User: I have a 72-residue minibinder designed against arsenate reductase.

Target: MDVVIYHNPACGTSRNTLAMIRNAGIEPRVVEYLKTPPARAVLADLITRAGLTVRAALREKGTPYAELGLDDPALSDDALLDAMMAHPILINRPIVVSPLGVRLCRPSERVLDLLPPQQGPFAKEDGEQVVDDAGRQITG

Starting design: QNESSEEYEEFDDYEEALAYYRELIENNKSKGNSKESKIAIKFYESILEEAEEKKGKDKAFFEKYGIYISFQ

Modelled complex:
């Protein structure tokens, strides 16, 4: 199964998501989008396929979002996409692509919908268990 | 549905955090001298200044910027 993750290694959600892909027995194509941002058309397609508005794909906290005036509701989708292309840190993460769909995996366990069964239990880096010994997602 | 509990940039130590934001500054400088690039640079410089202020704390947490440093 071909899986692509748009990854930020400094982000715990992105790391937990990547680890769950690997726990399904898959080595994904890892795109570090801060270094190698996707082309504008690719980004727009990812957002649409993930079922997001462009604004919902924007990251606010820890970015220059407010300083760039991006909270203005009159800004067009094209203006927001242009900002994301100029400042890839604004791209929310991680976005994952598989034959089963595209998701913004926040929280990280949303990735499980894109994967074959987990090959064992999984716990997040903070110790939160997500997948039990039978490979089943633990629901709260 | 998008839970913000995992919104933090997480680093093993201050040197890793400093390197991350310095790289973002350099990337913006390489894009020329636009107003937007200068705004972003100033923002990242503010993060670097606050990170230096918190240097030496094991579990420093920057709610304003969403930064967590987890080393001992």
């Amino acid at each position: 199964m071909d899986v692509v993750i748009y990854h930020n290694p400094a982000c715990g959600t992105s790391r937990n998501t990547l680890a769950m892909i690997r726990n399904a027995g898959i080595e994904p194509r890892v795109v570090e989008y801060l270094k190698t941002p996707p082309a504008r058309a690719v980004l727009a397609d990812l957002i649409t396929r993930a079922g997001l508005t462009v604004r919902a794909a924007l990251r606010e906290k820890g970015t220059p979002y407010a300083e760039l005036g991006l909270d203005d509701p009159a800004l067009s989708d094209d203006a927001l996409l242009d900002a994301m292309m100029a400042h890839p840190i604004l791209i929310n993460r991680p976005i994952v692509v598989s034959p089963l769909g595209v998701r913004l995996c926040r929280p990280s366990e949303r990735v499980l919908d894109l994967l074959p069964p987990q090959q064992g239990p999984f716990a997040k880096e903070d110790g939160e268990q997500v997948v039990d010994d039978a490979g089943r997602q633990i629901t709260g | 549905q998008n839970e913000s509990s995992e919104e933090y940039e997480e680093f093993d130590d201050y040197e890793e955090a400093l390197a991350y934001y310095r790289e973002l500054i350099e990337n913006n400088k390489s894009k020329g001298n636009s107003k937007e690039s200068k705004i972003a640079i100033k923002f990242y410089e503010s993060i670097l200044e606050e990170a230096e202020e918190k240097k030496g704390k094991d579990k420093a947490f920057f709610e304003k910027y969403g930064i967590y440093i987890s080393f001992q």

How does it sit on the target?

Expert: Its first strand runs alongside target Ala10, with binder Glu9 reaching target Arg59 and Arg93, and binder Glu10 reaching target Arg15. The first helix rests against target Leu34, and the second covers the target's surface from Gly62 to Leu68. All structures and effects on binding here are a prediction model's judgments, not measurements.

User: What does Y20H/L24D do?

Expert: In the binder's first helix, Tyr20 hydrogen-bonds to target Asn8 and lies against Ala10 and Leu34, while binder Leu24 grazes target Ile89. The variant ranks far worse. It has no reliable placement on the target. A smaller ring or a charge in a hydrophobic spot could be responsible, but this trial cannot separate them.

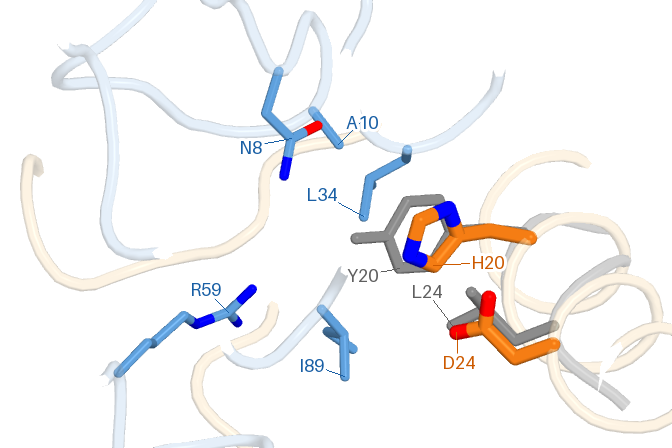
Y20H/L24D near target Asn8, Ala10, Leu34 and Ile89, with old side chains gray, new ones orange and target residues blue. Dashes in these pictures mark polar contacts in a single prediction; the text counts only contacts that most of the models share.

User: What about E23M?

Expert: Binder Glu23, on the same helix, only brushes target Lys35. Predicted affinity is lower. Methionine makes equally little contact, so the loss may be a loose attraction between the acid and that lysine.

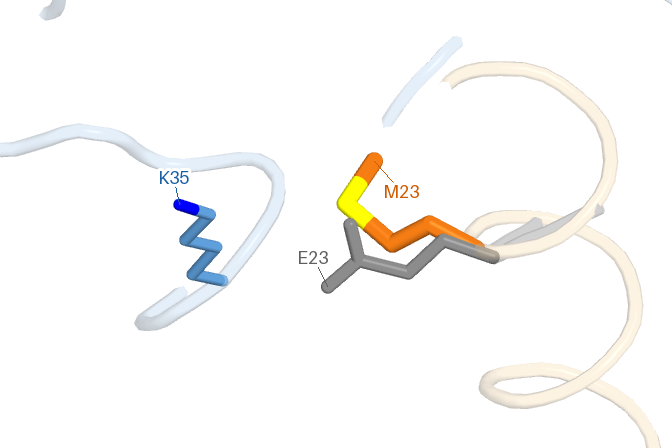
E23M beside target Lys35.

User: And E9L?

Expert: Glu9, in the binder's first strand, hydrogen-bonds to target Asn8 and forms salt bridges with Arg59 and Arg93. This trial ranks far worse, and no dependable complex emerges. Leucine cannot pair with the arginines, which probably removes an anchor.

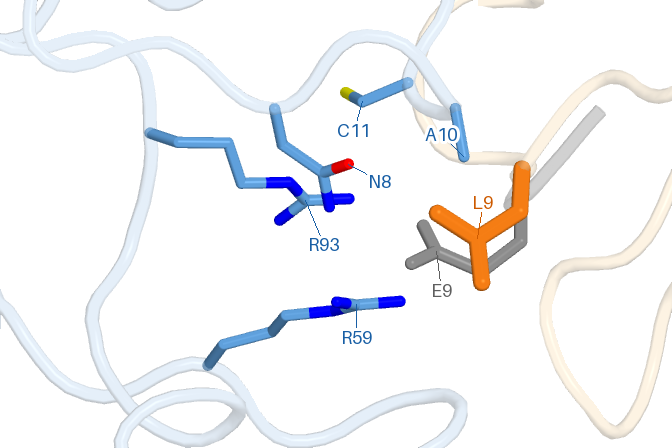
E9L among target Asn8, Arg59 and Arg93.

User: How does S4Y/Y8E fare?

Expert: Both sit in the binder's opening loop, where Ser4 has no lasting target contact and Tyr8 skims target Ala10, Cys11, Gly12 and Lys61. Predicted affinity is higher, so this becomes the parent sequence, the design that edits build on.

Binder Glu8 forms salt bridges with target Arg59, Arg93 and Arg106, leans on Lys61 and hydrogen-bonds through its backbone to Arg93. Binder Tyr4 finds no steady partner, and binder Glu6 loses a backbone hydrogen bond to target Arg106. An acid among arginines is a plausible gain, though this trial alone credits neither edit.

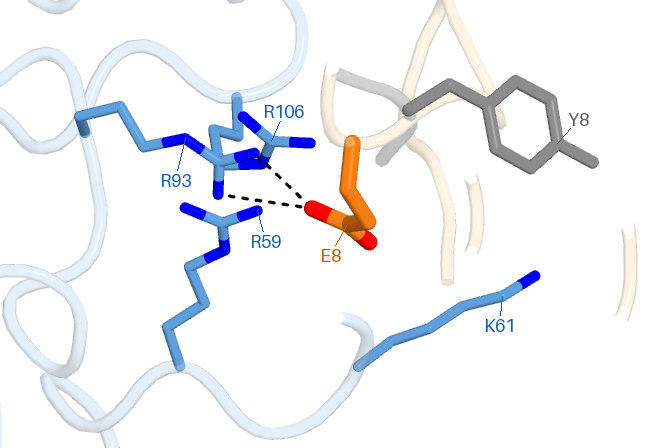
Y8E with target Arg59, Lys61, Arg93 and Arg106.

User: What happens with Y20A?

Expert: This removes the binder ring that meets target Asn8, Ala10 and Leu34. It ranks worse than the parent sequence. Alanine keeps no stable contact and the binder shifts, losing the packing of its Glu9 against target Ala10 and its Ala40 against target Pro64. Tyrosine's bulk and hydroxyl seem to help seat the binder.

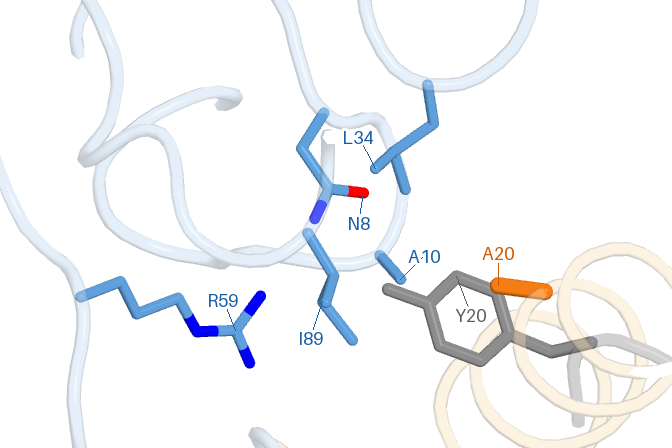
Y20A near target Asn8, Ala10 and Leu34.

User: And Y4F?

Expert: Binder Tyr4 has no consistent contact with the target. With phenylalanine, predicted affinity is lower. The new ring has no partner either, so the contacts do not explain why the hydroxyl matters.

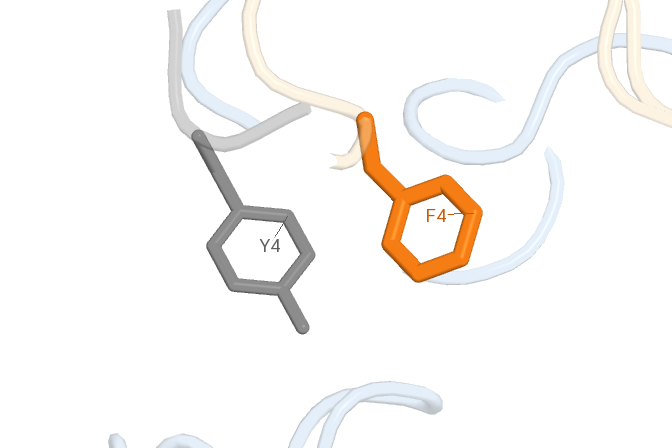
Y4F, with the old binder laid onto the new pose and no target residue near enough to draw.

User: What does E36A/I39L do?

Expert: On the binder's second helix, Glu36 rests against target Leu68, and binder Ile39 against target Glu67 and Leu68. The pair ranks worse. Binder Ala36 only grazes target Leu68 and His87, and binder Leu39 hardly reaches isoleucine's former partners. Looser packing is the likely cost, from either edit or both.

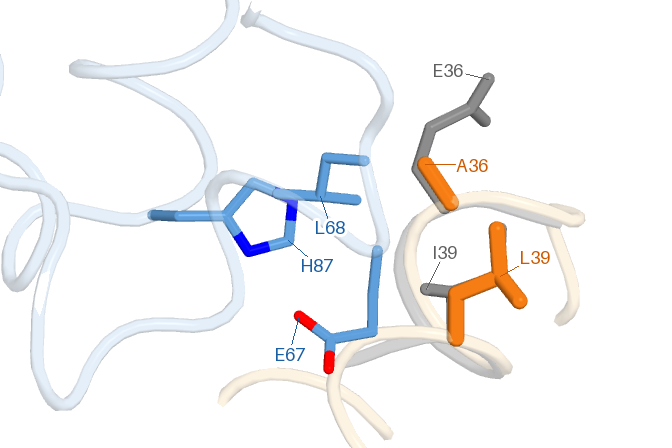
E36A/I39L facing target Glu67, Leu68 and His87.

User: How about E23R?

Expert: This reverses the charge of binder Glu23, at the fringe of target Lys35. Predicted affinity comes out lower. Arginine holds no steady target contact. Like methionine, it gives up the negative charge, consistent with an acid being useful near that lysine.

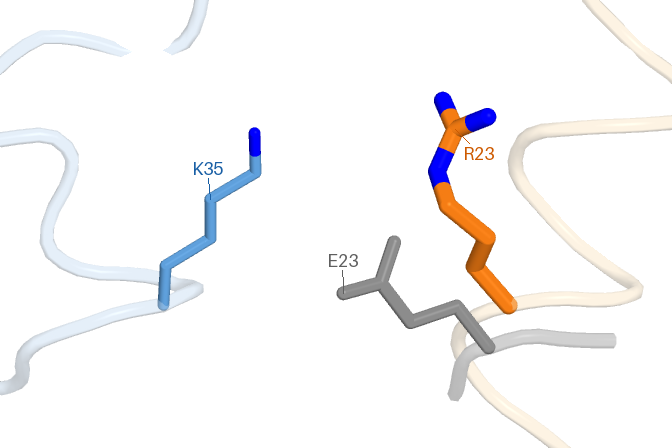
E23R beside target Lys35.

User: And Y4S?

Expert: Binder Tyr4, which lacks a steady partner, returns to serine while Glu8 stays. The design ranks worse. Serine lightly brushes target Pro107 and Lys124, and binder Glu9 loses its hydrogen bond to target Asn8 and its packing against Ala10. Tyrosine therefore appears to contribute, perhaps by shaping the loop, although no direct contact accounts for it.

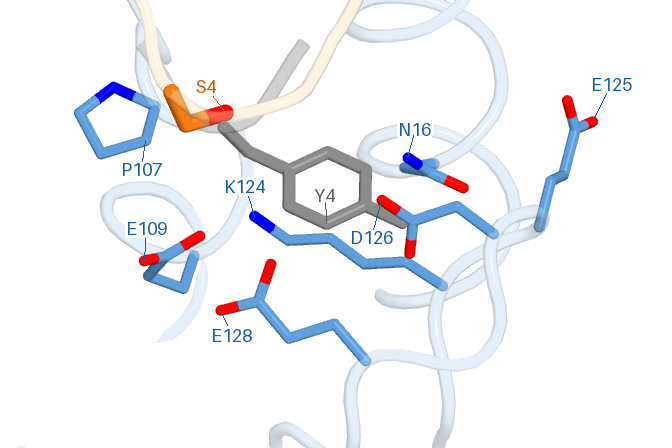
Y4S near target Pro107, Lys124, Glu125 and Asp126.

User: What about K64E?

Expert: Lys64 lies in a binder loop, in marginal contact with target Lys61. The edit ranks better and joins the parent sequence. Glutamate's contact is just as marginal, but replacing a positive charge with a negative one near a lysine may help at a distance. Elsewhere, binder Ser5 settles against target Asp126, binder Glu9 loses its hydrogen bond to target Asn8, and binder Ala40 leaves target Pro64.

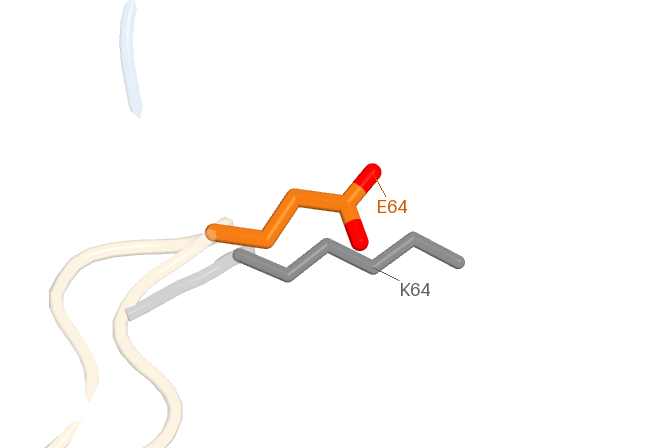
K64E, with no target residue close enough to be shown.

User: What does F43W do?

Expert: Phe43, on the binder's second helix, lies across target Gly62, Thr63, Pro64 and Glu67. Predicted affinity is far lower. Tryptophan covers the same residues. Binder Glu9 and Asn28 gain hydrogen bonds to target Asn8 and His87 respectively, while binder Ser5 leaves target Asp126 and binder Glu63 loses its backbone hydrogen bond to target Lys61. The larger ring may disturb the fit, but these trades do not clearly explain so large a drop.

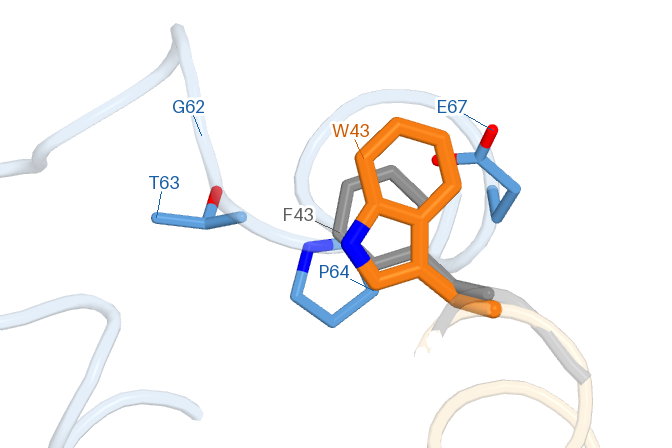
F43W against target Gly62, Thr63, Pro64 and Glu67.

User: How does E9S fare?

Expert: In the parent sequence, binder Glu9 sits against target Ala10 and pairs with Arg59. Serine ranks far worse, leaving the binder's placement uncertain. Polarity alone seems insufficient without glutamate's charge and reach.

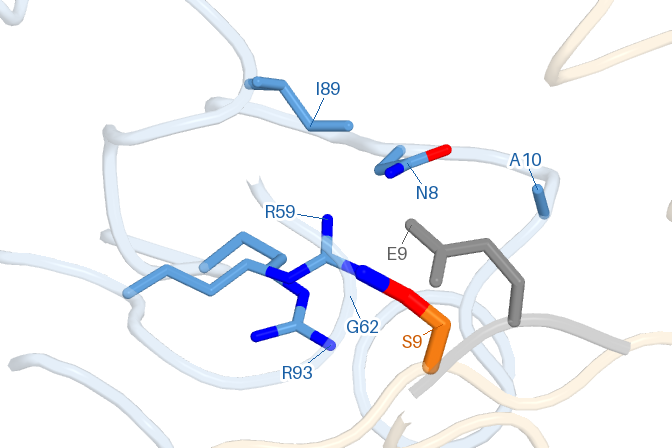
E9S among target Asn8, Ala10, Arg59 and Arg93.

User: And E9Y?

Expert: This replaces the same glutamate next to target Ala10 and Arg59. Predicted affinity is far lower, with no trustworthy bound arrangement. Leucine, serine and tyrosine differ in size and polarity but are all uncharged, which points to the missing salt bridge.

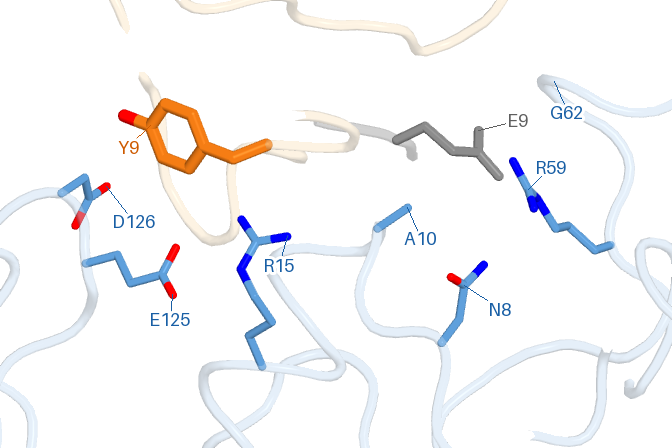
E9Y laid onto the earlier design's pose, near target Ala10, Arg15 and Arg59.

User: What happens with I39M/Y44R?

Expert: In the second helix, binder Ile39 contacts target Glu67 and Leu68, and binder Tyr44 covers target Pro64 and Ile89. The variant ranks far worse and cannot be placed with confidence. Arginine may suit that nonpolar patch poorly, or flexible methionine may pack less snugly; neither is tested alone.

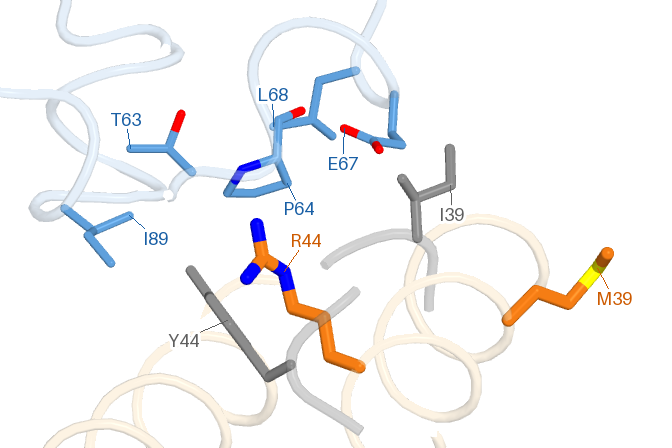
I39M/Y44R laid onto the earlier design's pose, by target Pro64, Glu67, Leu68 and Ile89.

User: What about E9Y/F11Y?

Expert: Binder Glu9 and Phe11 both meet target Ala10 from the first strand, and the glutamate also pairs with target Arg59. Together the edits rank far worse, and no reliable complex appears. E9Y does that by itself, so this says little about F11Y.

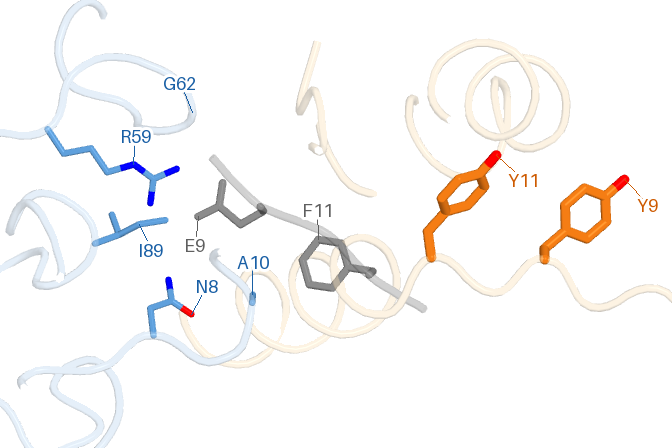
E9Y/F11Y laid onto the earlier design's pose, near target Asn8, Ala10 and Arg59.

User: And E3I/G66K?

Expert: Glu3, in the binder's opening loop, has no steady partner, and Gly66, in its third strand, just reaches target Lys61. Predicted affinity is far lower. Neither new residue adds a contact. Binder Glu8 loses its salt bridge to target Arg59 and its backbone hydrogen bond to Arg93, and binder Ser5 leaves target Asp126. In exchange, binder Glu7 pairs with target Arg106 and binder Ala40 returns to target Pro64. Both edits make the binder less negative, which may unsettle its fit to this basic surface.

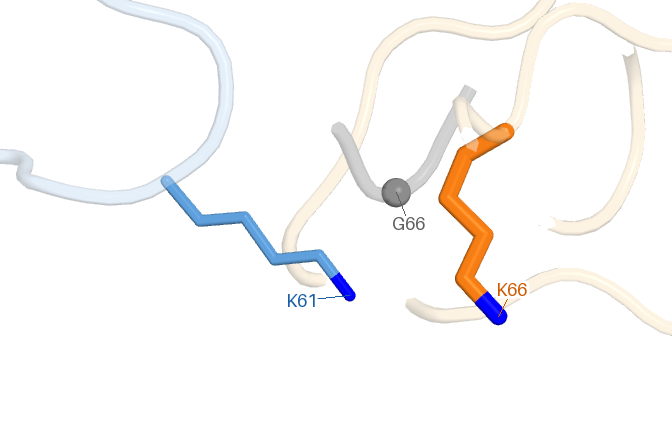
G66K beside target Lys61.

User: What does N2R do?

Expert: Asn2, in the binder's opening loop, makes only faint contact with target Asp126. Predicted affinity is higher, and the edit enters the parent sequence. Arginine lies against target Glu125, forming a salt bridge and a hydrogen bond between their backbones, though it also approaches the like-charged target Arg15.

Binder Gln1 now packs against target Asp126 and hydrogen-bonds to its backbone. Binder Glu10 gains a hydrogen bond to the backbone of target Gly12 and is no longer close to target Glu125. The arginine probably ties down the loop and eases repulsion between those acids.

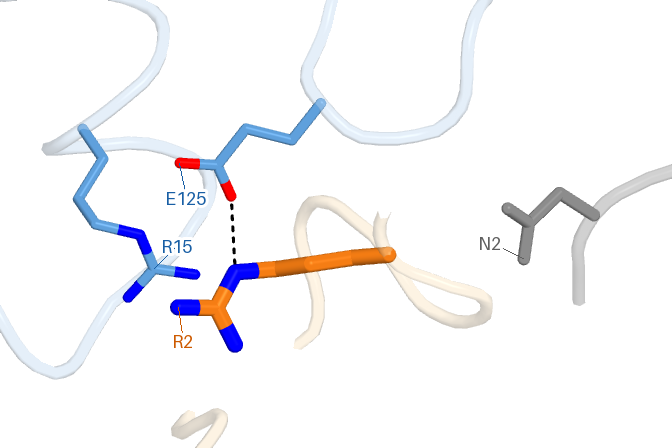
N2R with target Arg15 and Glu125, the old binder laid onto the new pose.

User: How about E10D?

Expert: Glu10, in the binder's first strand, pairs backbone to backbone with target Ala10, hydrogen-bonds to Gly12 and forms a salt bridge with Arg15. The ranking is essentially unchanged, so the parent sequence keeps glutamate. Aspartate retains the links to target Ala10 and Arg15 but misses Gly12, while binder Tyr65 gains a backbone hydrogen bond with target Gly62. Preserving the charge may be why the shorter side chain is tolerated.

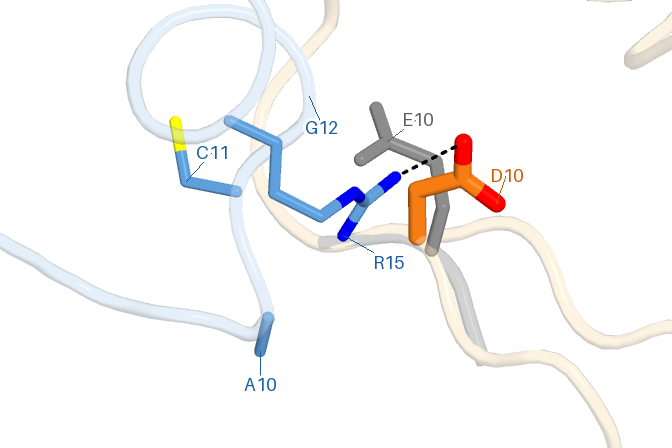
E10D with target Ala10, Cys11, Gly12 and Arg15.

User: Which design ranks best overall?

Expert: The one carrying N2R/S4Y/Y8E/K64E. It ranks far better than the start, and its interface is predicted with confidence.

Final design: QREYSEEEEEFDDYEEALAYYRELIENNKSKGNSKESKIAIKFYESILEEAEEKKGKDKAFFEEYGIYISFQ

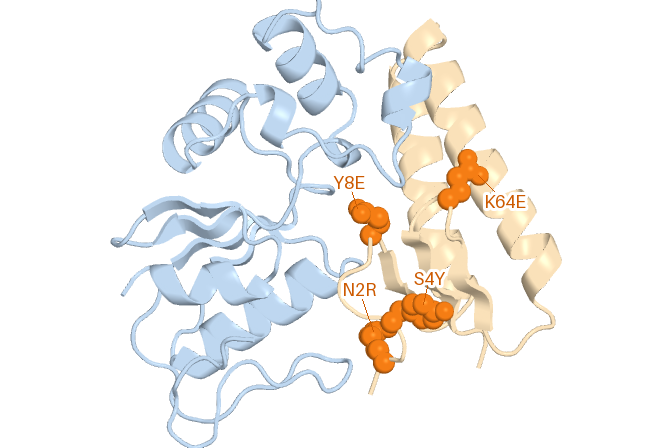
The whole final complex, with the target pale blue, the binder pale orange and side chains that differ from the start as orange spheres.

User: What does this target want from a binder?

Expert: The predictions favor an acidic stretch facing the target's arginines: binder Glu8 among target Arg59, Arg93 and Arg106, binder Glu9 at target Arg59, and either acid at binder position 10 for target Arg15. They also favor binder Arg2 against target Glu125, and glutamates at binder positions 23 and 64 near target lysines. Binder Tyr4 is preferred for reasons the contacts leave open.

For packing, they favor keeping binder Tyr20 over target Ala10 and Leu34, and binder Phe43 over target Pro64. Binder Glu36, Ile39 and Tyr44 also appear worth keeping, though that evidence comes from paired edits. The predictions argue against an uncharged residue at binder position 9, a small one at 20 and tryptophan at 43, and suggest avoiding positive charge near target Lys61.